# Side-chain preferences of a minibinder against acetyltransferase YpeA

The target was acetyltransferase YpeA, possibly a single domain of it: MKIRPFETRDTDEVIMLWEACALTRPWNNPALDIQRKSALDDDLFLVGEKDGMIAGTVMAGYEGHRGWINYLAVAPSARHCGLGKQLMINVEARLLELGCPKINLQIRHGNDAVIAFYEAIGFSTDACVSMGKRLIPDA

The starting design was an 82-residue minibinder: SLAEVNRLKALIQAARQAMAMLTEWIAEKEEMLAHPENLSKSEYEDALSFYHQNKDLYKVFQRIEAKHIAQLKVAEEEYANQ

Predicted structure:
Amino acid sequence: MKIRPFETRDTDEVIMLWEACALTRPWNNPALDIQRKSALDDDLFLVGEKDGMIAGTVMAGYEGHRGWINYLAVAPSARHCGLGKQLMINVEARLLELGCPKINLQIRHGNDAVIAFYEAIGFSTDACVSMGKRLIPDA
Amino acid sequence: SLAEVNRLKALIQAARQAMAMLTEWIAEKEEMLAHPENLSKSEYEDALSFYHQNKDLYKVFQRIEAKHIAQLKVAEEEYANQ
Repeated sequence: MKIRPFETRDTDEVIMLWEACALTRPWNNPALDIQRKSALDDDLFLVGEKDGMIAGTVMAGYEGHRGWINYLAVAPSARHCGLGKQLMINVEARLLELGCPKINLQIRHGNDAVIAFYEAIGFSTDACVSMGKRLIPDA
Repeated sequence: SLAEVNRLKALIQAARQAMAMLTEWIAEKEEMLAHPENLSKSEYEDALSFYHQNKDLYKVFQRIEAKHIAQLKVAEEEYANQ
């Protein structure tokens, strides 16, 4: 299992993985998300590769105040090897090198398994409300 | 400044916390690899790969710690001279 930056050739496999993990939504276009992230060229979009196939992803960002995690995905066939933790610690190293003081993410309400995963690697729930505003429709 | 000193101390502590977690993960992989009869071929290959990756990542966080320690020394000297 190799963890490396995303490459354009990975696009179709990454989208298929995100669909299989139920990470895609009708109002978000994953191809546009990849295009926008690739344009940043920030070395914070990582993939896990085994035998030439994509087994996992993480898309991270650093806006100068907080690090952000999106699209953490692990293929069902790879879920018992700890790939999710490996992706996260790789991103943490990159974010910490940039001087990032805190990493944020969002978890859908009632997803106790995902909450437990992040708690096991040192995350805790913030006492705040998450708010969003759509500026540009993707679909 | 005092804010810069405190920021660097926090970054050093974050690197140390990551190294402590990696120490635990390395030990987990060592225990798995000590009992290969309990693992499939695929599980053994992943455990070995992650064992080596965790050891390499430990060195990465060690370098991050050392970088911020050096920066902290400079920041502390500048603050003390104000």

The binder laid two helices against a site comprising the target's N-terminus, Lys50, and a largely helical stretch from His80 to the loop at Gly99. All structures and binding effects described here were computed, and none was measured in the laboratory. Each mutant was built on, and compared with, the best design so far, called the baseline.

## The target's Gly99 loop and the surface near Cys81

The His68Tyr mutant was classified as affinity-enhancing in prediction. On the binder's second helix, histidine had only grazed target Leu96, whereas tyrosine hydrogen-bonded to the backbone of Leu96, Glu97 and Gly99. Its longer reach probably brought the hydroxyl to backbone groups exposed where the target helix ends. This mutant became the baseline.

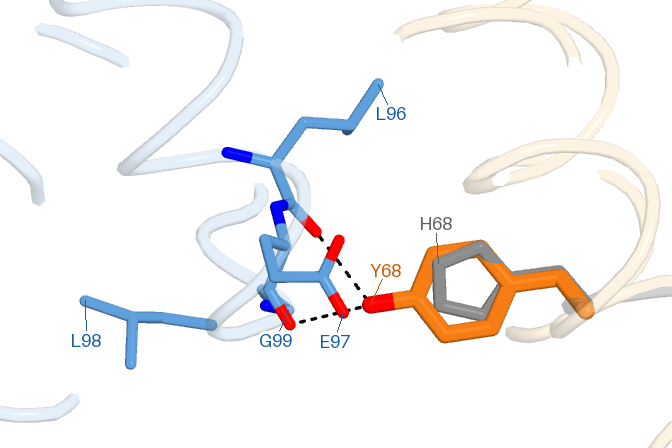
His68Tyr beside target Leu96, Glu97, Leu98 and Gly99, with the old side chain gray, the new one orange and target residues blue. Only one of the repeated predictions is pictured each time, with dashes for its possible hydrogen bonds; the text counts only contacts that most of the models share.

Together, Arg7Tyr, Lys9Arg, Lys29Trp and Met32Arg improved predicted binding. All lay on the first helix. Unlike the arginine it replaced, Tyr7 engaged the target, hydrogen-bonding to the Gly99 backbone. Trp29 brushed target Cys81 and Gln86, while positions 9 and 32 remained unengaged. Binder Ser42 and Gln53 also gained hydrogen bonds. No mutation could be credited alone, and all four entered the baseline.

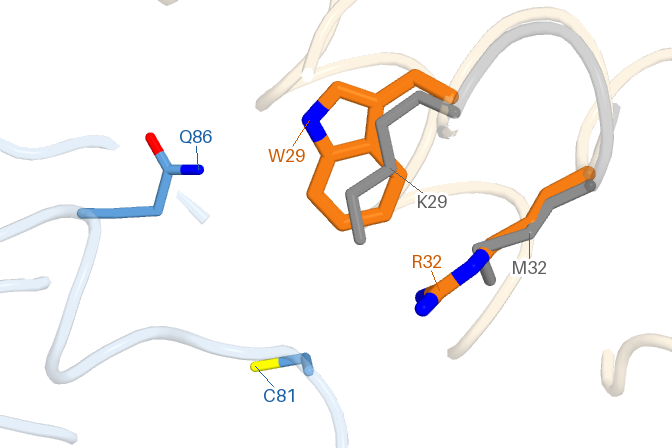
Lys29Trp and Met32Arg, shown with target Cys81 and Gln86.

For Phe50Arg, the computed verdict was a large loss. The second-helix phenylalanine had nestled among target Met1, Cys81, Leu83 and Gln86. Arginine hydrogen-bonded to the Cys81 backbone but abandoned Leu83 and Gln86, and binder Ser42 released target Lys50. A flexible, charged chain probably suited this largely nonpolar pocket poorly.

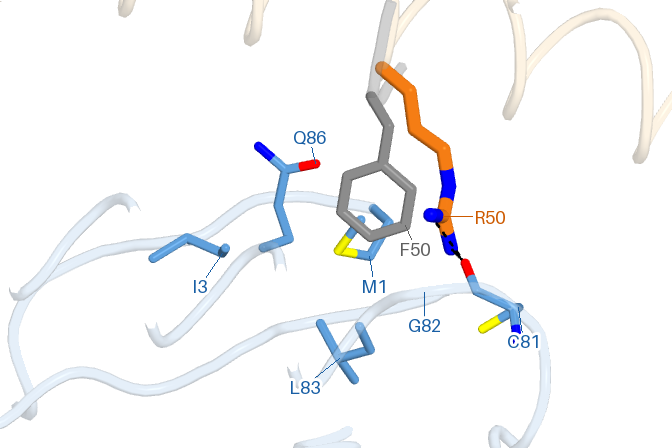
Phe50Arg among target Met1, Ile3, Cys81, Leu83 and Gln86.

The mutant combining Tyr7Phe, Trp29Lys, Asp56Glu and Glu77Val showed reduced predicted binding. Lacking a hydroxyl, Phe7 traded the bond to target Gly99 for contact with Pro101. Lys29 made no lasting contact, nor did either residue at 56 or 77. The lost bond was a plausible but unisolated cause, and the baseline stood.

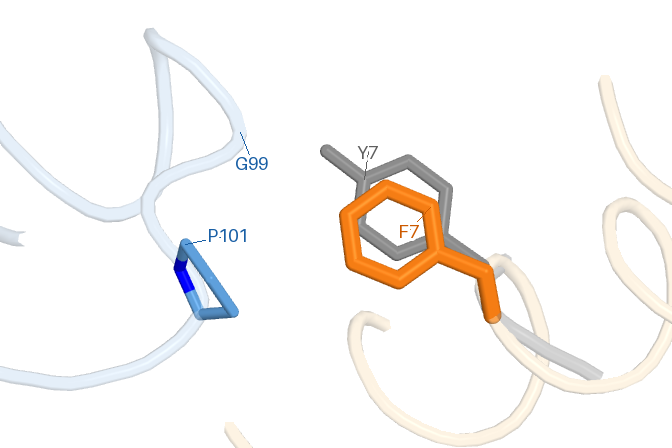
Tyr7Phe beside target Gly99 and Pro101.

## The target helix and its margins

Phe61Leu was classed as neutral for predicted affinity. The second-helix ring had spanned target Ile89, Glu92, Ala93 and Leu96, while leucine reached only Ala93, and binder Ile64 and Lys67 also lost contacts. The contacts did not explain this tolerance. Like every neutral mutation, it was not carried forward.

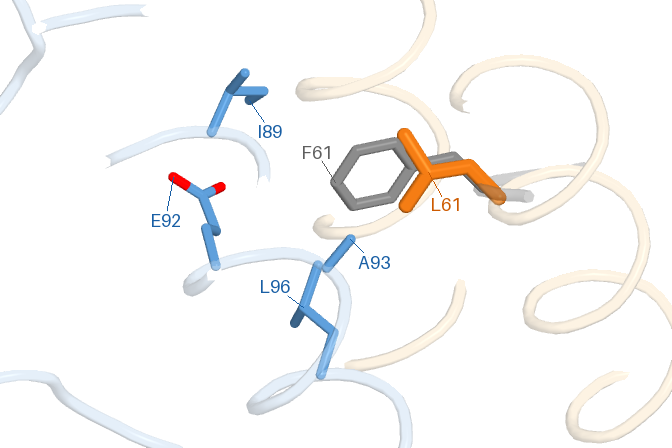
Phe61Leu opposite target Ile89, Glu92, Ala93 and Leu96.

Glu43Gln did essentially nothing to modelled binding. The second-helix glutamate had only skimmed target His80, and glutamine made no persistent contact, suggesting that this peripheral charge mattered little.

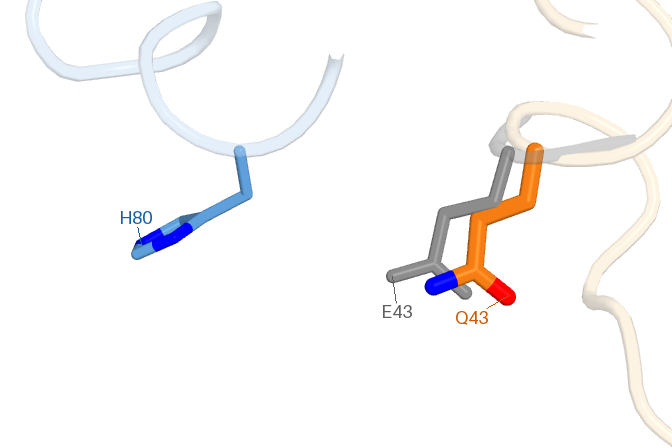
Glu43Gln near target His80.

Ala15Val drew a neutral computed verdict. The larger first-helix side chain turned a glancing contact with target Leu96 into firm packing, but binder Ala14 and Phe61 lost their hold on that leucine. Hydrophobic contact was apparently redistributed rather than increased.

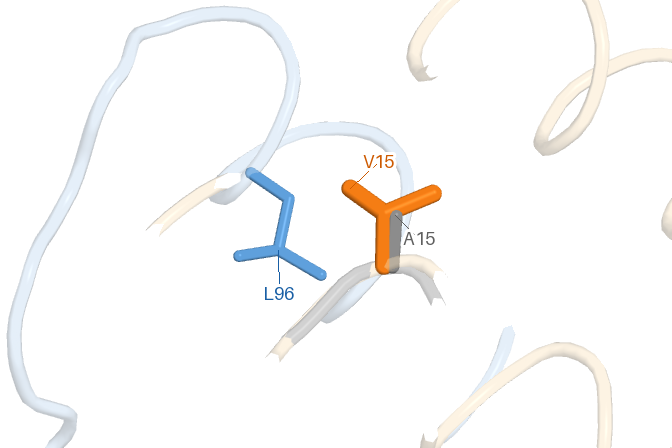
Ala15Val beside target Leu96.

The Trp29Leu mutant showed essentially unchanged predicted binding. Leucine gave up the faint contacts with target Cys81 and Gln86, and binder Ser42 and Gln53 shed their recently gained hydrogen bonds. Neither those bonds nor the tryptophan seemed essential.

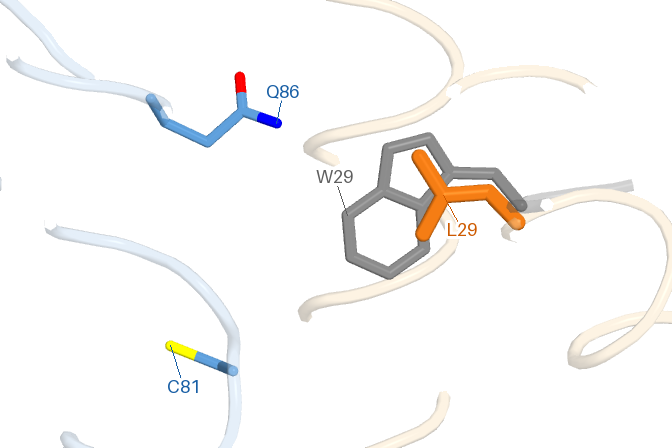
Trp29Leu near target Cys81 and Gln86.

## Around target Met1, Lys50 and Ile89

The combination of Ser49Met, Phe50Trp, Gln53Trp and Lys67His was classified as strongly affinity-reducing in prediction. Binder Ser49 and Gln53 had hydrogen-bonded to the target's N-terminal backbone, and their replacements offered only packing. Trp50 reached target Ile3 but left Cys81, His67 lost the salt bridge to Glu97, and contacts with target Lys50 diminished. Added bulk apparently could not replace the polar interactions, and the baseline remained.

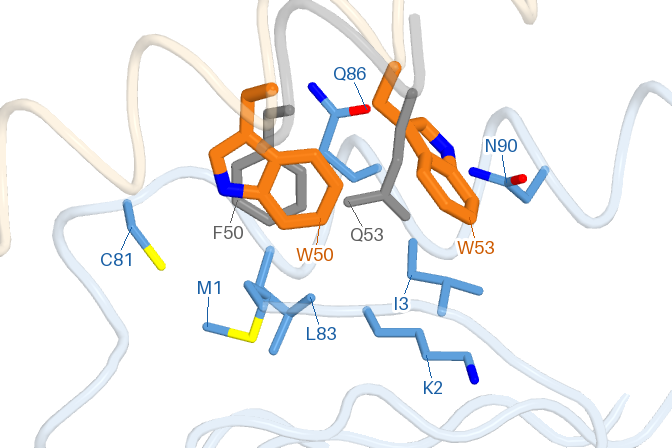
Phe50Trp and Gln53Trp with target Met1, Ile3, Cys81, Leu83 and Gln86.

Ala18Leu left modelled binding about where it was. On the first helix, alanine had lightly touched target Ile89 and Glu92, whereas leucine settled against Ile89. There was room for a larger hydrophobe, but no evident reward.

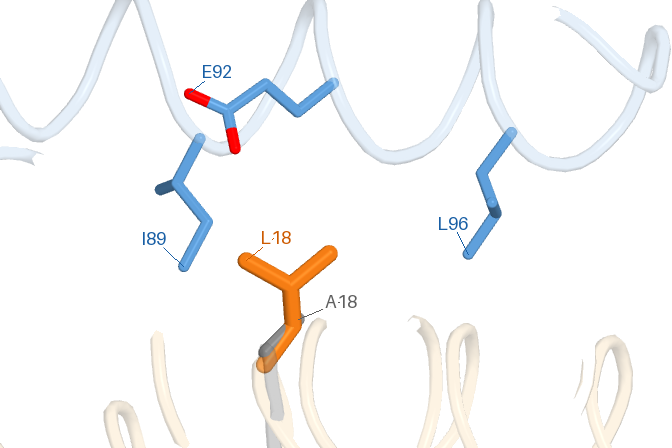
Ala18Leu near target Ile89, Glu92 and Leu96.

For Asp46Ile, the computed verdict was neutral. This second-helix position lost its salt bridge to target Lys50 but still lay against the lysine and now against Cys81. Nonpolar contact may have compensated, or the exposed bridge may have contributed little.

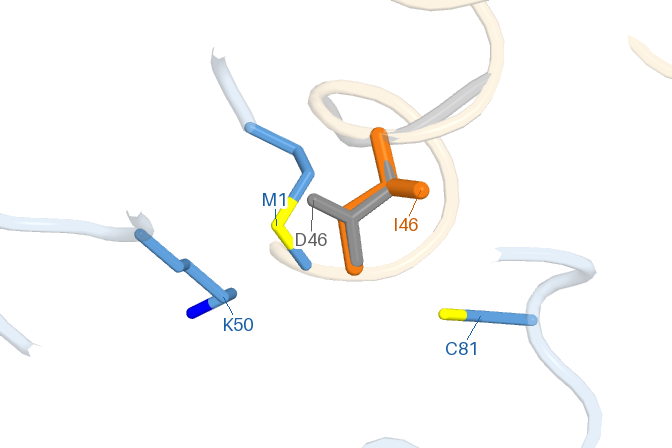
Asp46Ile with target Met1, Lys50 and Cys81.

The mutant bearing Phe50Ala, Asn54Lys, Val60Ala and Phe61Leu showed greatly reduced predicted binding and was discarded. Ala50 all but vacated the pocket beside target Met1. Lys54 preserved a hydrogen bond to target Gln86, and Ala60 lost only a marginal contact with Ala93. Because Phe61Leu alone had been tolerated, the emptied pocket was the likeliest cause, although the mutations may have compounded one another.

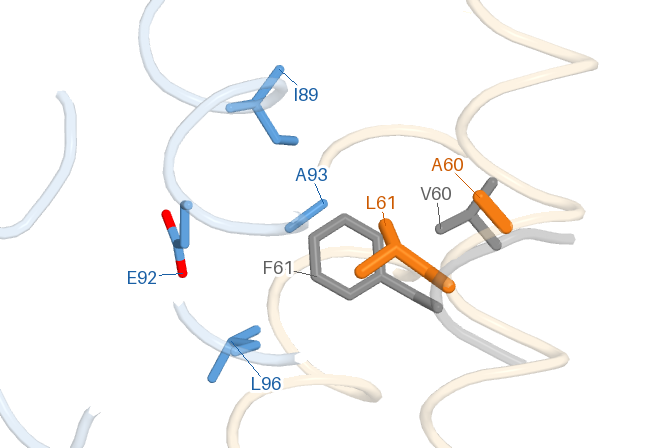
Phe61Leu and Val60Ala opposite target Ile89, Glu92, Ala93 and Leu96.

## Along the binder's second helix and its neighbours

Phe61Tyr was classed as neutral for predicted affinity. The ring still covered target Ile89, Ala93 and Leu96, and the tyrosine added hydrogen bonds to the Ile89 and Ala93 backbone. The loss of binder Lys67's salt bridge to target Glu97 may have offset these.

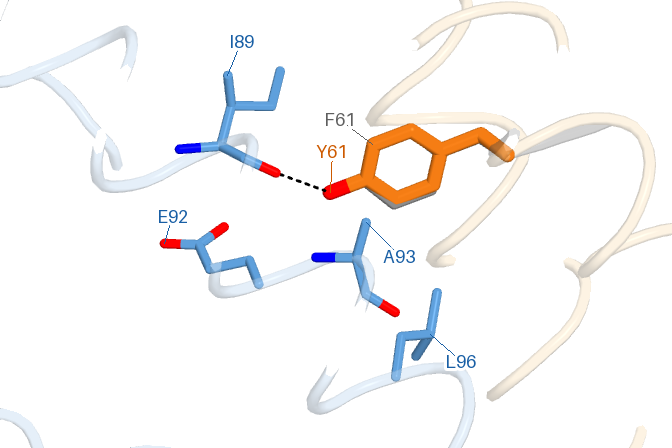
Phe61Tyr against target Ile89, Glu92, Ala93 and Leu96.

Jointly, Leu22Ile, Leu57Ile, Phe61Asp and Tyr68Leu cut modelled binding sharply. Ile57 retained contact with target Ile89 and Asn90, but first-helix Ile22 lost Ile89. Asp61 scarcely reached target Ala93 and Leu96, and Leu68 forfeited the tyrosine's backbone bonds. A carboxylate facing nonpolar surface and the missing hydroxyl were both plausible causes. The baseline was kept.

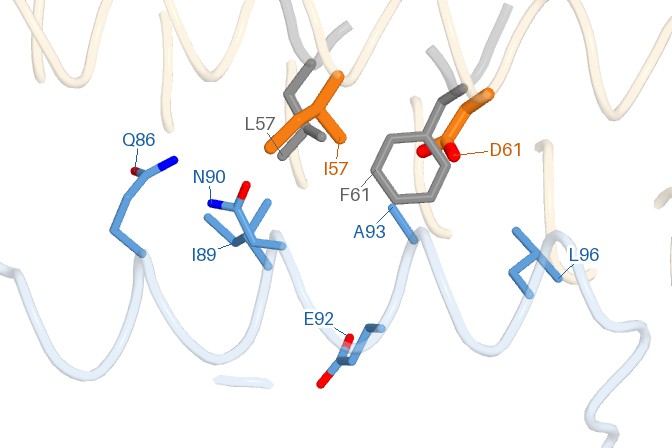
Leu57Ile and Phe61Asp along target Ile89, Asn90, Ala93 and Leu96.

For Asp46Leu, Phe50Asp, Asn54Gln and Ile64His, the computed verdict was a large loss. The mutant could not be placed reliably on the target, so its contacts were unknown. The original residues had engaged target Lys50, the Met1 pocket, Gln86 and the surface around Leu96, respectively. Charge at binder position 50 was a likely contributor, given the arginine result.

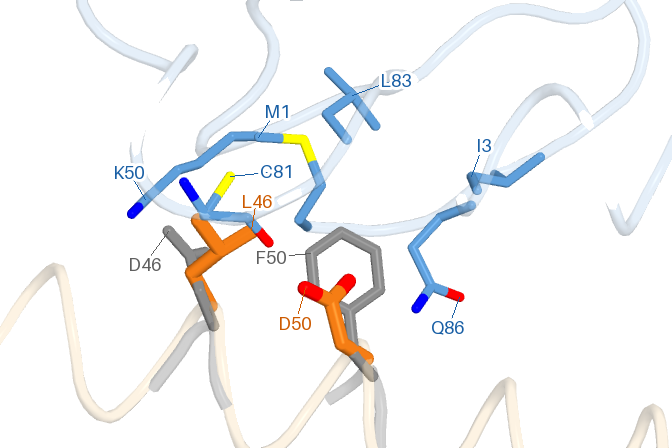
Phe50Asp and Asp46Leu, laid onto the earlier design's pose, with target Met1, Lys50, Cys81, Leu83 and Gln86.

The mutant with Ala14Ser, Ser49Gly, Leu57Phe and Tyr68Leu showed far weaker predicted binding and was not retained. First-helix Ser14 had only a loose hold on target Leu96, and Phe57 shifted from Ile89 towards Ala93. Gly49 lost the bond to target Met1, and Leu68 again made no stable contact. Backbone bonds at both ends of the site thus disappeared, and glycine may also have destabilised the helix.

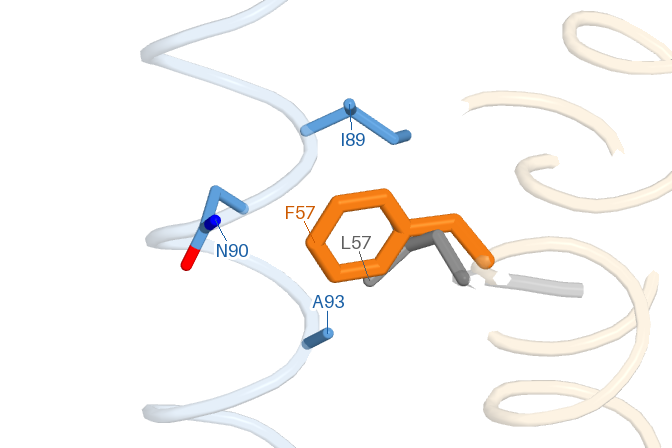
Leu57Phe opposite target Ile89, Asn90 and Ala93.

The set Ala14Lys, Asp46Asn, Gln53Lys and Phe61Tyr was classified as strongly affinity-reducing in prediction, leaving the baseline unchanged. Lys14 still met target Leu96, but Asn46 moved from Lys50 to Cys81, binder Ser42 released target Lys50, and Lys53 lost the N-terminal backbone bonds. Tyr61 made the same contacts as when tolerated alone, which directed suspicion to the other mutations.

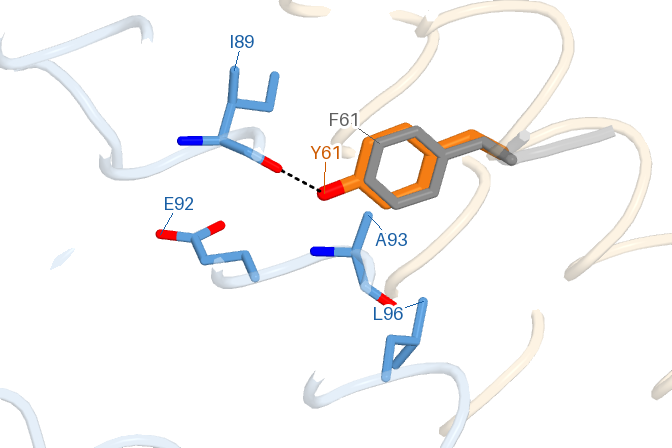
Phe61Tyr with target Ile89, Glu92, Ala93 and Leu96.

Combining Ala14Val, Ala15Thr, Ile64His and Lys67Arg greatly lowered modelled binding. Thr15 rested against target Leu96 while Val14 loosened from it. His64 hydrogen-bonded to target Glu97 but surrendered Ala93 and Leu96, and Arg67 kept the salt bridge without the backbone bond. Binder Tyr68, though unmutated, lost its bonds to Glu97 and Gly99, suggesting that nearby changes had disturbed its position.

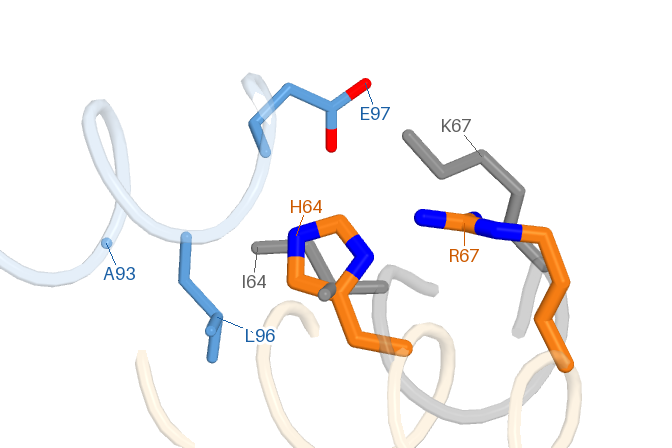
Ile64His and Lys67Arg beside target Ala93, Leu96 and Glu97.

## What the YpeA site favors

The best design carried Arg7Tyr, Lys9Arg, Lys29Trp, Met32Arg and His68Tyr. It had a confidently modelled interface and was predicted to bind far better than the starting design. Its sequence was: SLAEVNYLRALIQAARQAMAMLTEWIAEWEERLAHPENLSKSEYEDALSFYHQNKDLYKVFQRIEAKYIAQLKVAEEEYANQ

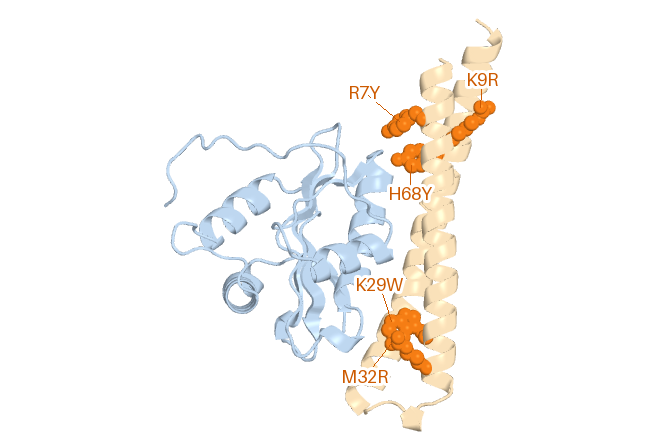
The final complex, with the target pale blue, the binder pale orange and side chains that differ from the start as orange spheres.

The predictions favored phenylalanine at binder position 50, filling the pocket at target Met1, Cys81 and Leu83, and tyrosine at 68, bonding to the backbone around target Gly99. Both were supported by single mutations. Combined mutants gave weaker support for Tyr7 at the same loop, Ser49 and Gln53 at the target's N-terminus, and alanine at 14.

Across the target helix, binder Leu22, Trp25, Leu57, Phe61 and Ile64 supplied a nonpolar face, with position 61 accepting leucine or tyrosine. The single changes at binder positions 15, 18, 29, 43 and 46 made little predicted difference. Overall, the predictions argued against charging or emptying the pocket beside target Met1, introducing polar residues at binder 61 or 64 in place of nonpolar packing, and trading backbone hydrogen bonds at either end of the site for bulk.